# Sequence changes in an antibody designed against a GatB/YqeY protein

The target is a GatB/YqeY domain-containing protein from Actinomycetes.

Target sequence: MIAREIKKRHESADVYAKAGRDELADSERAEISVLERYQPKQLSDEELNALVDRVIKQHEVDGGEVSMKAMGQIMKAATAEAKGTADGKRLSTAVRARLQG

Starting antibody Fv, numbered sequentially along each chain: VH: EVQLQESGPSLVKPSQTLSLTCSVTGDSGGSDFWSWIRKFPGNKLEYMGYIESSGSTKYHPSLKSRISITRDTSKNQHYLQLSSVTTEDTATYYCANDFPGYWGEGTLVTVSA VL: DIVLTQSPATLSVTPGDSVSLSCRASQSVDAGLHWYQQKSHESPRLLIKYADILESGIPSRFSGSGSGTDFTLSINSVETEDFGMYFCQQEYDLIFTFGGGTKLEIK

Every structure and outcome here is a computer prediction, and nothing has been measured in a laboratory.

## Round 1: Heavy-chain Pro100Tyr and light-chain Leu54Tyr

With heavy-chain Pro100Tyr and light-chain Leu54Tyr, the variant underperforms the starting design in silico. Pro100, in CDR-H3, only grazes the target's Arg96, and Leu54, in CDR-L2, has no consistent contact. The variant cannot be placed reliably on the target, so the contacts of the tyrosines are unknown. Losing proline's rigidity could loosen the loop, or either ring could crowd its neighbours, but the two substitutions cannot be separated. The starting design remains the current lead.

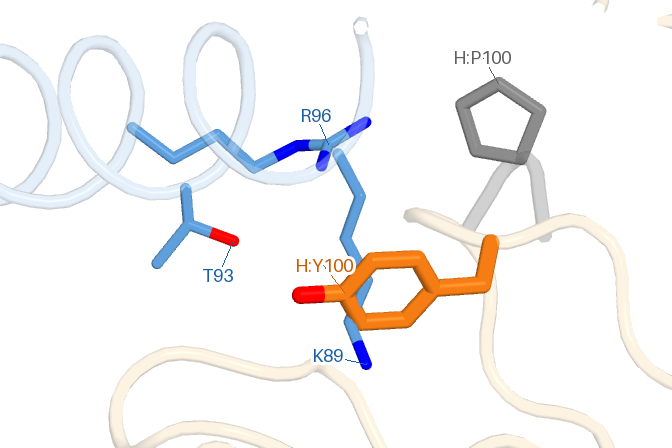
Heavy-chain Pro100Tyr is overlaid on the earlier pose near target Lys89, Thr93 and Arg96, with the old side chain gray, the new one orange and target residues blue. Here and below, any dashes link polar atoms that lie close in one sampled model; the description keeps to bonds found in a majority of the models.

## Round 2: Heavy-chain Tyr102Ser

Heavy-chain Tyr102Ser ranks about level with the current lead. This CDR-H3 position makes no persistent contact with the target as either tyrosine or serine. Replacing a large ring with a small polar group probably costs little because the interface, in this pose, does not rely on it. Tyr102 is kept.

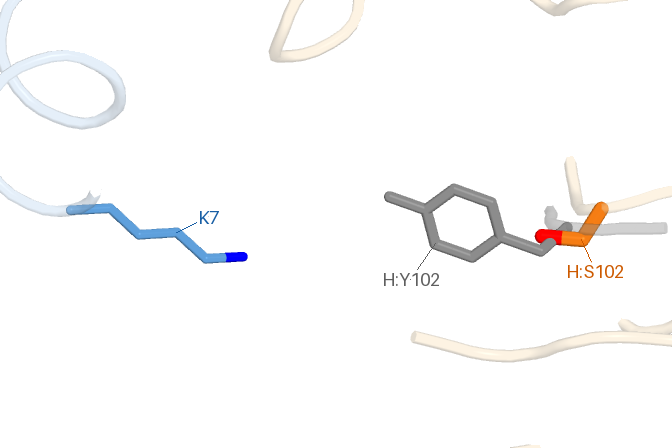
Heavy-chain Tyr102Ser is shown with target Lys7.

## Round 3: Light-chain Ser56Tyr and Tyr92Asp

Light-chain Ser56Tyr and Tyr92Asp together bring a large predicted loss. In the current lead, Ser56 of CDR-L2 has no regular target partner, while Tyr92 of CDR-L3 rests against the target's Lys69. The variant yields no dependable pose.

Aspartate might seem a natural partner for lysine, but lysine also has a long hydrocarbon stem that an aromatic ring can cover and a short carboxylate cannot. Losing that packing is a plausible cause, although the added bulk at position 56 could contribute. Neither substitution is retained.

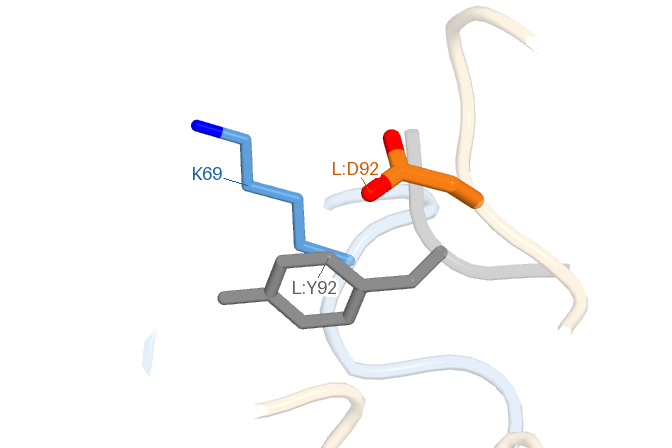
Light-chain Tyr92Asp is shown with target Lys69.

## Round 4: Light-chain Tyr92His

Light-chain Tyr92His, made alone, ranks worse than the current lead. Where tyrosine lies against the target's Lys69, histidine offers a smaller, more polar ring, and the model no longer settles on a binding arrangement. The inference is that aromatic character is not enough, and that tyrosine's size or hydroxyl group matters too. Tyr92 stays.

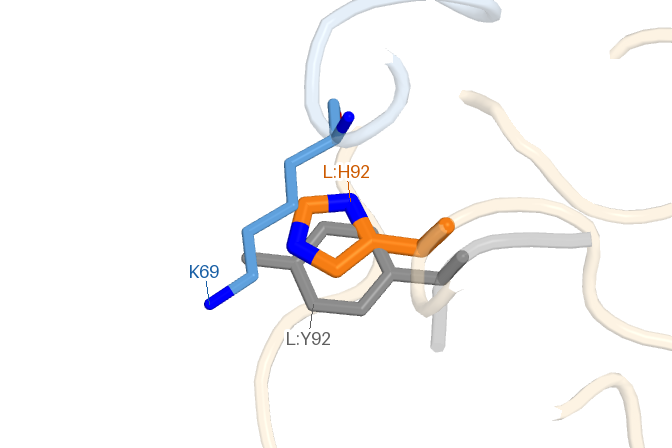
Light-chain Tyr92His is shown beside target Lys69.

## Round 5: Heavy-chain Asp27Asn and light-chain Tyr50Arg

Combining heavy-chain Asp27Asn with light-chain Tyr50Arg makes the antibody much less likely to bind, by the model. Asp27, in CDR-H1, has no stable contact in the current lead. Tyr50, in CDR-L2, sits against the target's Met71, Gly72 and Met75 and forms a hydrogen bond with its Arg96.

The variant's pose is too uncertain to read. Glycine leaves room on a helix surface for a flat ring, and the methionines supply a nonpolar surround. Arginine probably fits this patch poorly and would bring positive charge close to Arg96. That makes Tyr50Arg the stronger suspect, though the pairing prevents a firm assignment. Both substitutions are dropped.

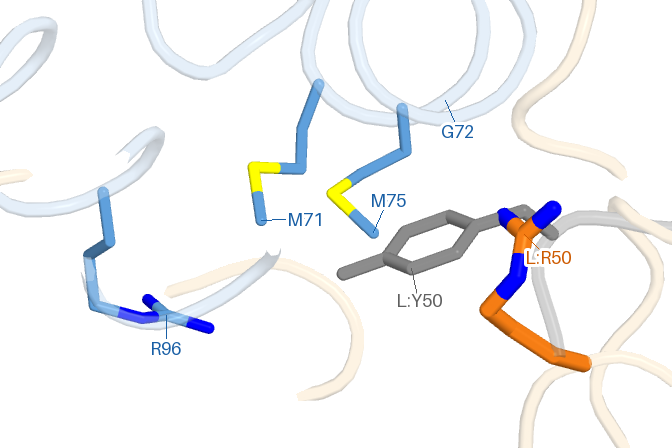
Light-chain Tyr50Arg is shown with target Met71, Gly72, Met75 and Arg96.

## Round 6: Light-chain Leu54Gln

Predicted affinity is essentially unchanged by light-chain Leu54Gln. Neither leucine nor glutamine holds a contact with the target from this CDR-L2 position, which may explain why a polar side chain is tolerated. This does not clear Leu54Tyr in round 1, since tyrosine is considerably bulkier. The current lead keeps Leu54.

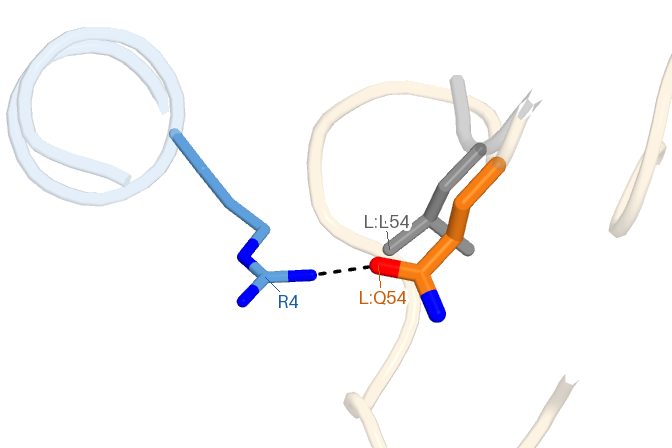
Light-chain Leu54Gln is shown with target Arg4.

## Round 7: Heavy-chain Asp32His

Heavy-chain Asp32His underperforms the current lead in silico. Asp32, in CDR-H1, nestles against the target's Thr93, and with histidine no trustworthy pose emerges. The same target helix carries Lys89 and Arg96, about a turn to either side of Thr93. A compact acid probably suits this positive stretch better than a larger ring with no negative charge. Asp32 is retained.

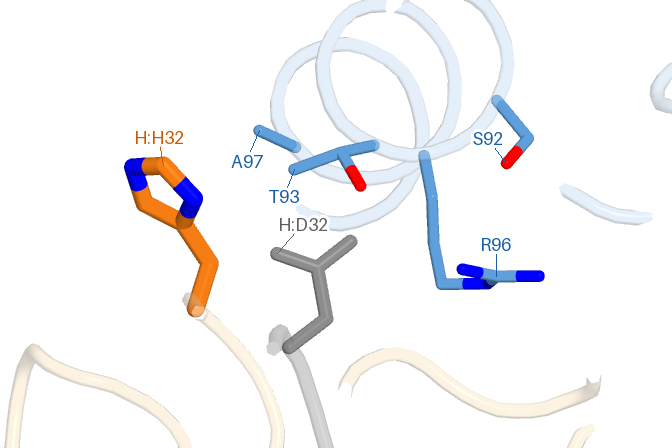
Heavy-chain Asp32His is shown with target Ser92, Thr93, Arg96 and Ala97.

## Round 8: Heavy-chain Asp32Gly and light-chain Tyr92Trp

The pairing of heavy-chain Asp32Gly and light-chain Tyr92Trp gives a predicted loss. Glycine removes the side chain that meets the target's Thr93, while tryptophan enlarges the ring that meets its Lys69. The resulting complex is poorly defined, so new contacts cannot be assigned.

Both positions have already proved sensitive on their own, and either could be responsible. The result is consistent with a preference for aspartate at one and tyrosine at the other, and the current lead keeps both.

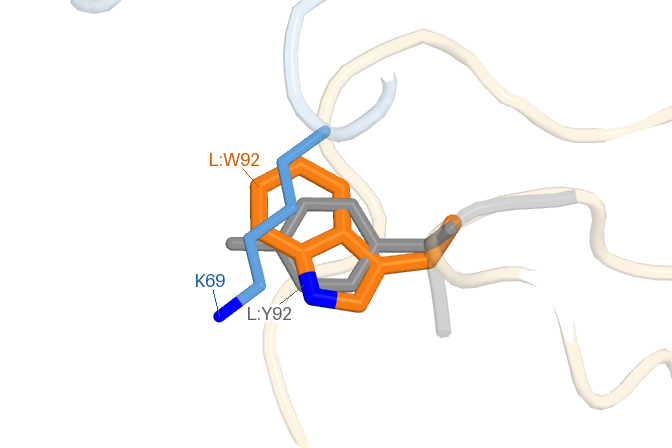
Light-chain Tyr92Trp is shown with target Lys69.

## Round 9: Heavy-chain Asp98Phe

Predicted affinity decreases sharply with heavy-chain Asp98Phe. In the current lead, this CDR-H3 aspartate forms a salt bridge with the target's Lys89. Phenylalanine cannot make that bridge, and the variant has no convincing placement. The cost may come from the missing charge, from forcing a large nonpolar ring into a polar setting, or from reshaping the loop. The substitution is discarded.

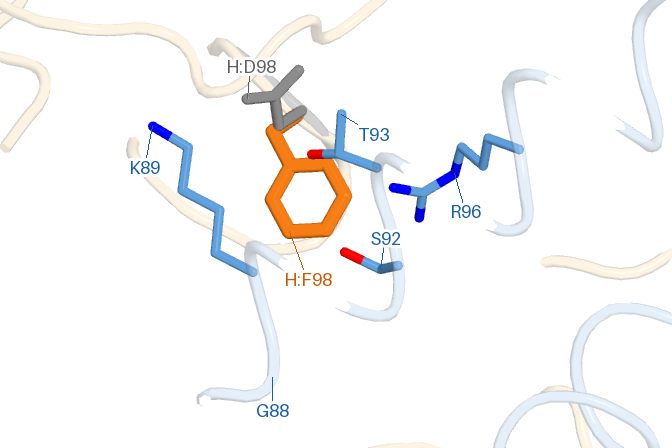
Heavy-chain Asp98Phe is overlaid on the earlier pose near target Gly88, Lys89, Ser92, Thr93 and Arg96.

## Round 10: Heavy-chain Gly30Glu and light-chain Tyr50Ala

A variant carrying heavy-chain Gly30Glu and light-chain Tyr50Ala ranks far below the current lead. Gly30, in CDR-H1, uses its backbone to hydrogen-bond with the target's Thr93. Tyr50 covers the target's Met71, Gly72 and Met75 and reaches Arg96.

No reliable pose remains. Alanine is too small to replace the ring and cannot supply its hydrogen bond, while glutamate may restrict a backbone shape that glycine allows. Either could account for the loss, and neither goes forward.

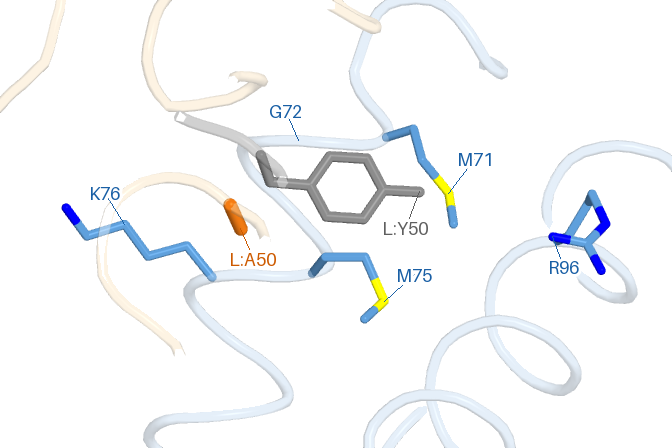
Light-chain Tyr50Ala is shown with target Met71, Gly72, Met75, Lys76 and Arg96.

## Round 11: Heavy-chain Gly30Ala and light-chain Glu91Trp

Heavy-chain Gly30Ala with light-chain Glu91Trp underperforms by a wide margin in silico. The first substitution adds a methyl group where the backbone bonds to the target's Thr93. The second removes a CDR-L3 salt bridge to the target's Arg96 and puts a bulky ring in its place.

The model cannot position this variant with confidence. Depriving Arg96 of its acidic partner is a reasonable explanation, but Gly30 has now been changed in two heavily penalized pairs and may matter too. The current lead is unchanged.

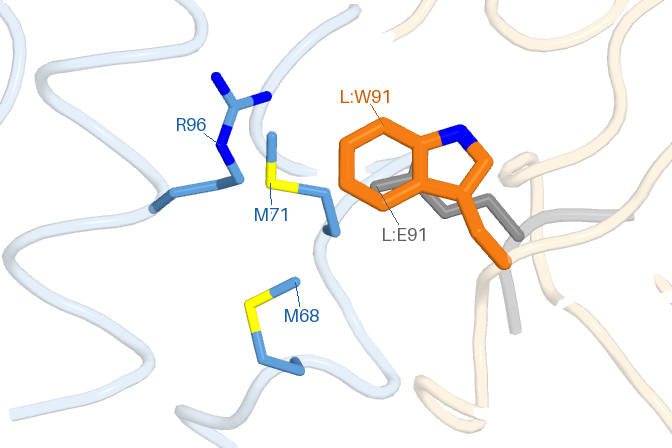
Light-chain Glu91Trp is shown with target Met68, Met71 and Arg96.

## Round 12: Heavy-chain Glu52Asn

Heavy-chain Glu52Asn outperforms the current lead in silico. The original CDR-H2 glutamate only brushes the target's Gln100, whereas asparagine forms a hydrogen bond with it. Elsewhere, heavy-chain Tyr102 comes to rest against the target's Lys89.

Glutamine offers no charge for an acid to pair with, so a shorter, neutral amide that can both donate and accept hydrogen bonds is plausibly the better match. The new Tyr102 contact suggests a small adjustment across the interface as well. This variant becomes the current lead.

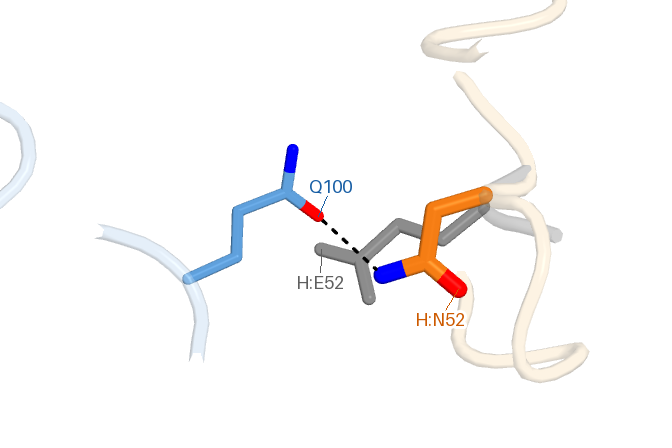
Heavy-chain Glu52Asn is shown with target Gln100, with the previous binder overlaid on the new pose.

## Round 13: Light-chain Tyr50Leu

With light-chain Tyr50Leu, the antibody is far less likely to bind, by the model. Leucine is nonpolar, but it lacks both the flat face that tyrosine lays over the target's Met71, Gly72 and Met75 and the hydroxyl available to Arg96. Its own contacts cannot be read from the uncertain pose.

This single substitution shows what the arginine and alanine pairs could only suggest: the predictions depend heavily on Tyr50. All three results fit a need for its combination of shape and hydrogen bonding. Tyr50 stays.

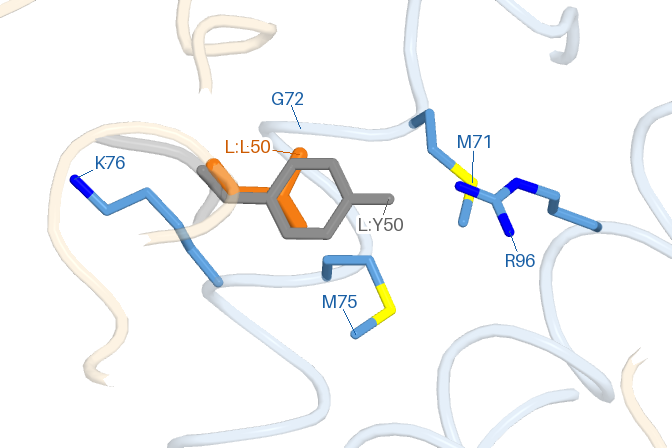
Light-chain Tyr50Leu is overlaid on the earlier pose near target Met71, Gly72, Met75, Lys76 and Arg96.

## Round 14: Light-chain Ile95Pro

Light-chain Ile95Pro produces no clear predicted gain or loss. Neither residue engages the target consistently from this CDR-L3 position. Nearby, light-chain Asp93 gains packing and a salt bridge with the target's Lys69, perhaps because proline alters the loop. An attractive new contact evidently need not improve the design as a whole, and Ile95 is kept.

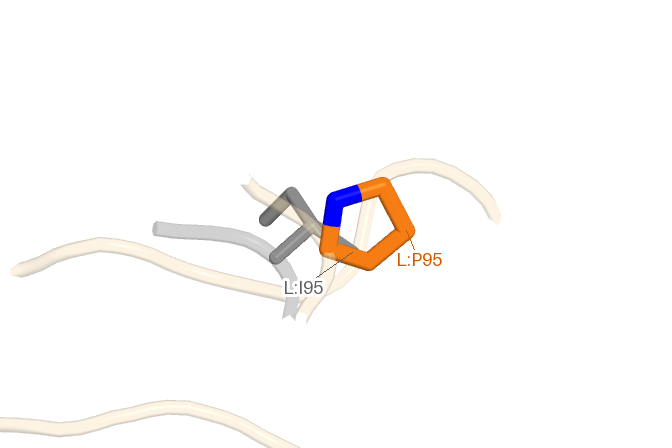
Light-chain Ile95Pro is shown with the previous binder overlaid on the new pose and no target residue close enough to draw.

## Round 15: Heavy-chain Gly29Val and light-chain Leu94Phe

Together, heavy-chain Gly29Val and light-chain Leu94Phe deliver a large predicted gain. Beforehand, Gly29 in CDR-H1 just skims the target's Lys89, and Leu94 in CDR-L3 leans on its Met68. Neither replacement keeps a steady target contact, so direct interactions do not explain the result.

The gains appear elsewhere in the heavy chain. Val2 now packs against the target's Lys89, Asp27 forms a salt bridge with that lysine, and Asn52 packs against Gln100. Meanwhile, Asp98 loses its bridge to Lys89, which hints that round 9 may reflect more than the loss of that particular bond.

Valine might stiffen the glycine-rich CDR-H1 and help present Asp27, while phenylalanine might brace CDR-L3. Neither is tested alone, so the credit belongs to the pair. Both enter the current lead.

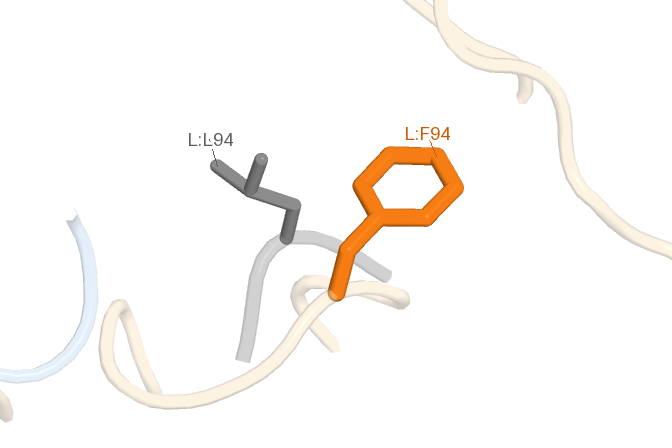
Light-chain Leu94Phe is shown with the previous binder overlaid on the new pose and no target residue near enough to include.

## Round 16: Heavy-chain Asn97Trp

Heavy-chain Asn97Trp ranks worse than the current lead. Asparagine, at the base of CDR-H3, hydrogen-bonds to the target's Lys89, while tryptophan merely packs against it. Heavy-chain Val2 loses its contact with that lysine, and Asp27 and Asp32 lose their salt bridges to it. Light-chain Ala31 gains packing against the target's Lys76, apparently too little to compensate. The large ring probably displaces Lys89 from its polar partners, and Asn97 is retained.

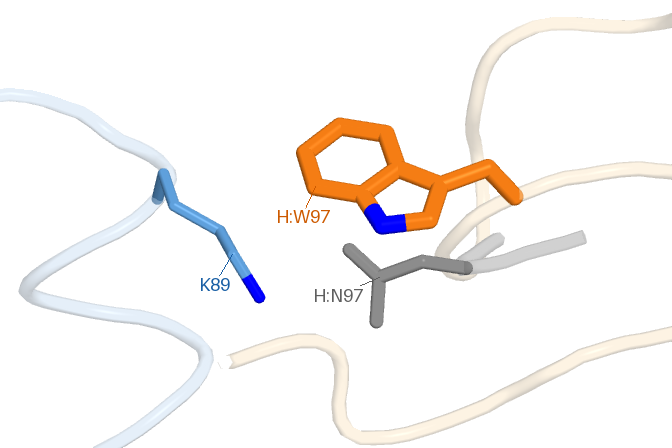
Heavy-chain Asn97Trp is shown with target Lys89.

## The best design

The round 15 variant is the overall best. It carries heavy-chain Gly29Val and Glu52Asn with light-chain Leu94Phe, ranks far above the starting design, and has a confidently predicted interface.

Final sequence: VH: EVQLQESGPSLVKPSQTLSLTCSVTGDSVGSDFWSWIRKFPGNKLEYMGYINSSGSTKYHPSLKSRISITRDTSKNQHYLQLSSVTTEDTATYYCANDFPGYWGEGTLVTVSA VL: DIVLTQSPATLSVTPGDSVSLSCRASQSVDAGLHWYQQKSHESPRLLIKYADILESGIPSRFSGSGSGTDFTLSINSVETEDFGMYFCQQEYDFIFTFGGGTKLEIK

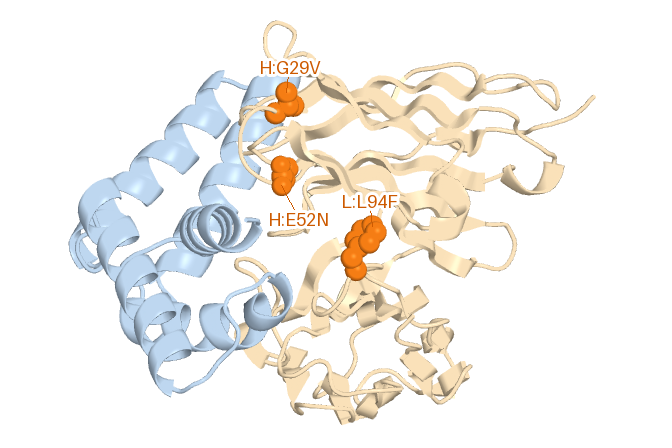
The whole final complex shows the target in pale blue, the binder in pale orange and side chains that differ from the start as orange spheres.

## What this target wants from a binder

The predictions favor aromatic packing combined with well-placed acids and amides on a helical, positively charged surface. The firmest preference is for light-chain Tyr50, which covers target Met71, Gly72, Met75 and Lys76 and hydrogen-bonds to Arg96. Light-chain Tyr92 is favored against target Lys69. Target Arg96 also receives salt bridges from light-chain Glu91 and heavy-chain Asp32, with packing from heavy-chain Phe33 and Phe99.

Target Lys89 is best served, in the model, by compact polar partners: heavy-chain Asp27, Asp32 and Asn97, flanked by Val2 and Tyr102. Target Gln100 suits the neutral amide of heavy-chain Asn52. Light-chain Asp52 and Glu55 pair with target Lys76 and Lys7, although their contributions are untested. Heavy-chain Val29 and light-chain Phe94 are favored as a pair, probably for indirect effects.

The predictions argue against replacing either key tyrosine, removing the acid at heavy-chain position 32, or putting bulky rings at heavy-chain positions 97 and 98. Changes to heavy-chain Gly30 and Pro100 or light-chain Glu91 also warrant caution, though that evidence comes only from paired substitutions.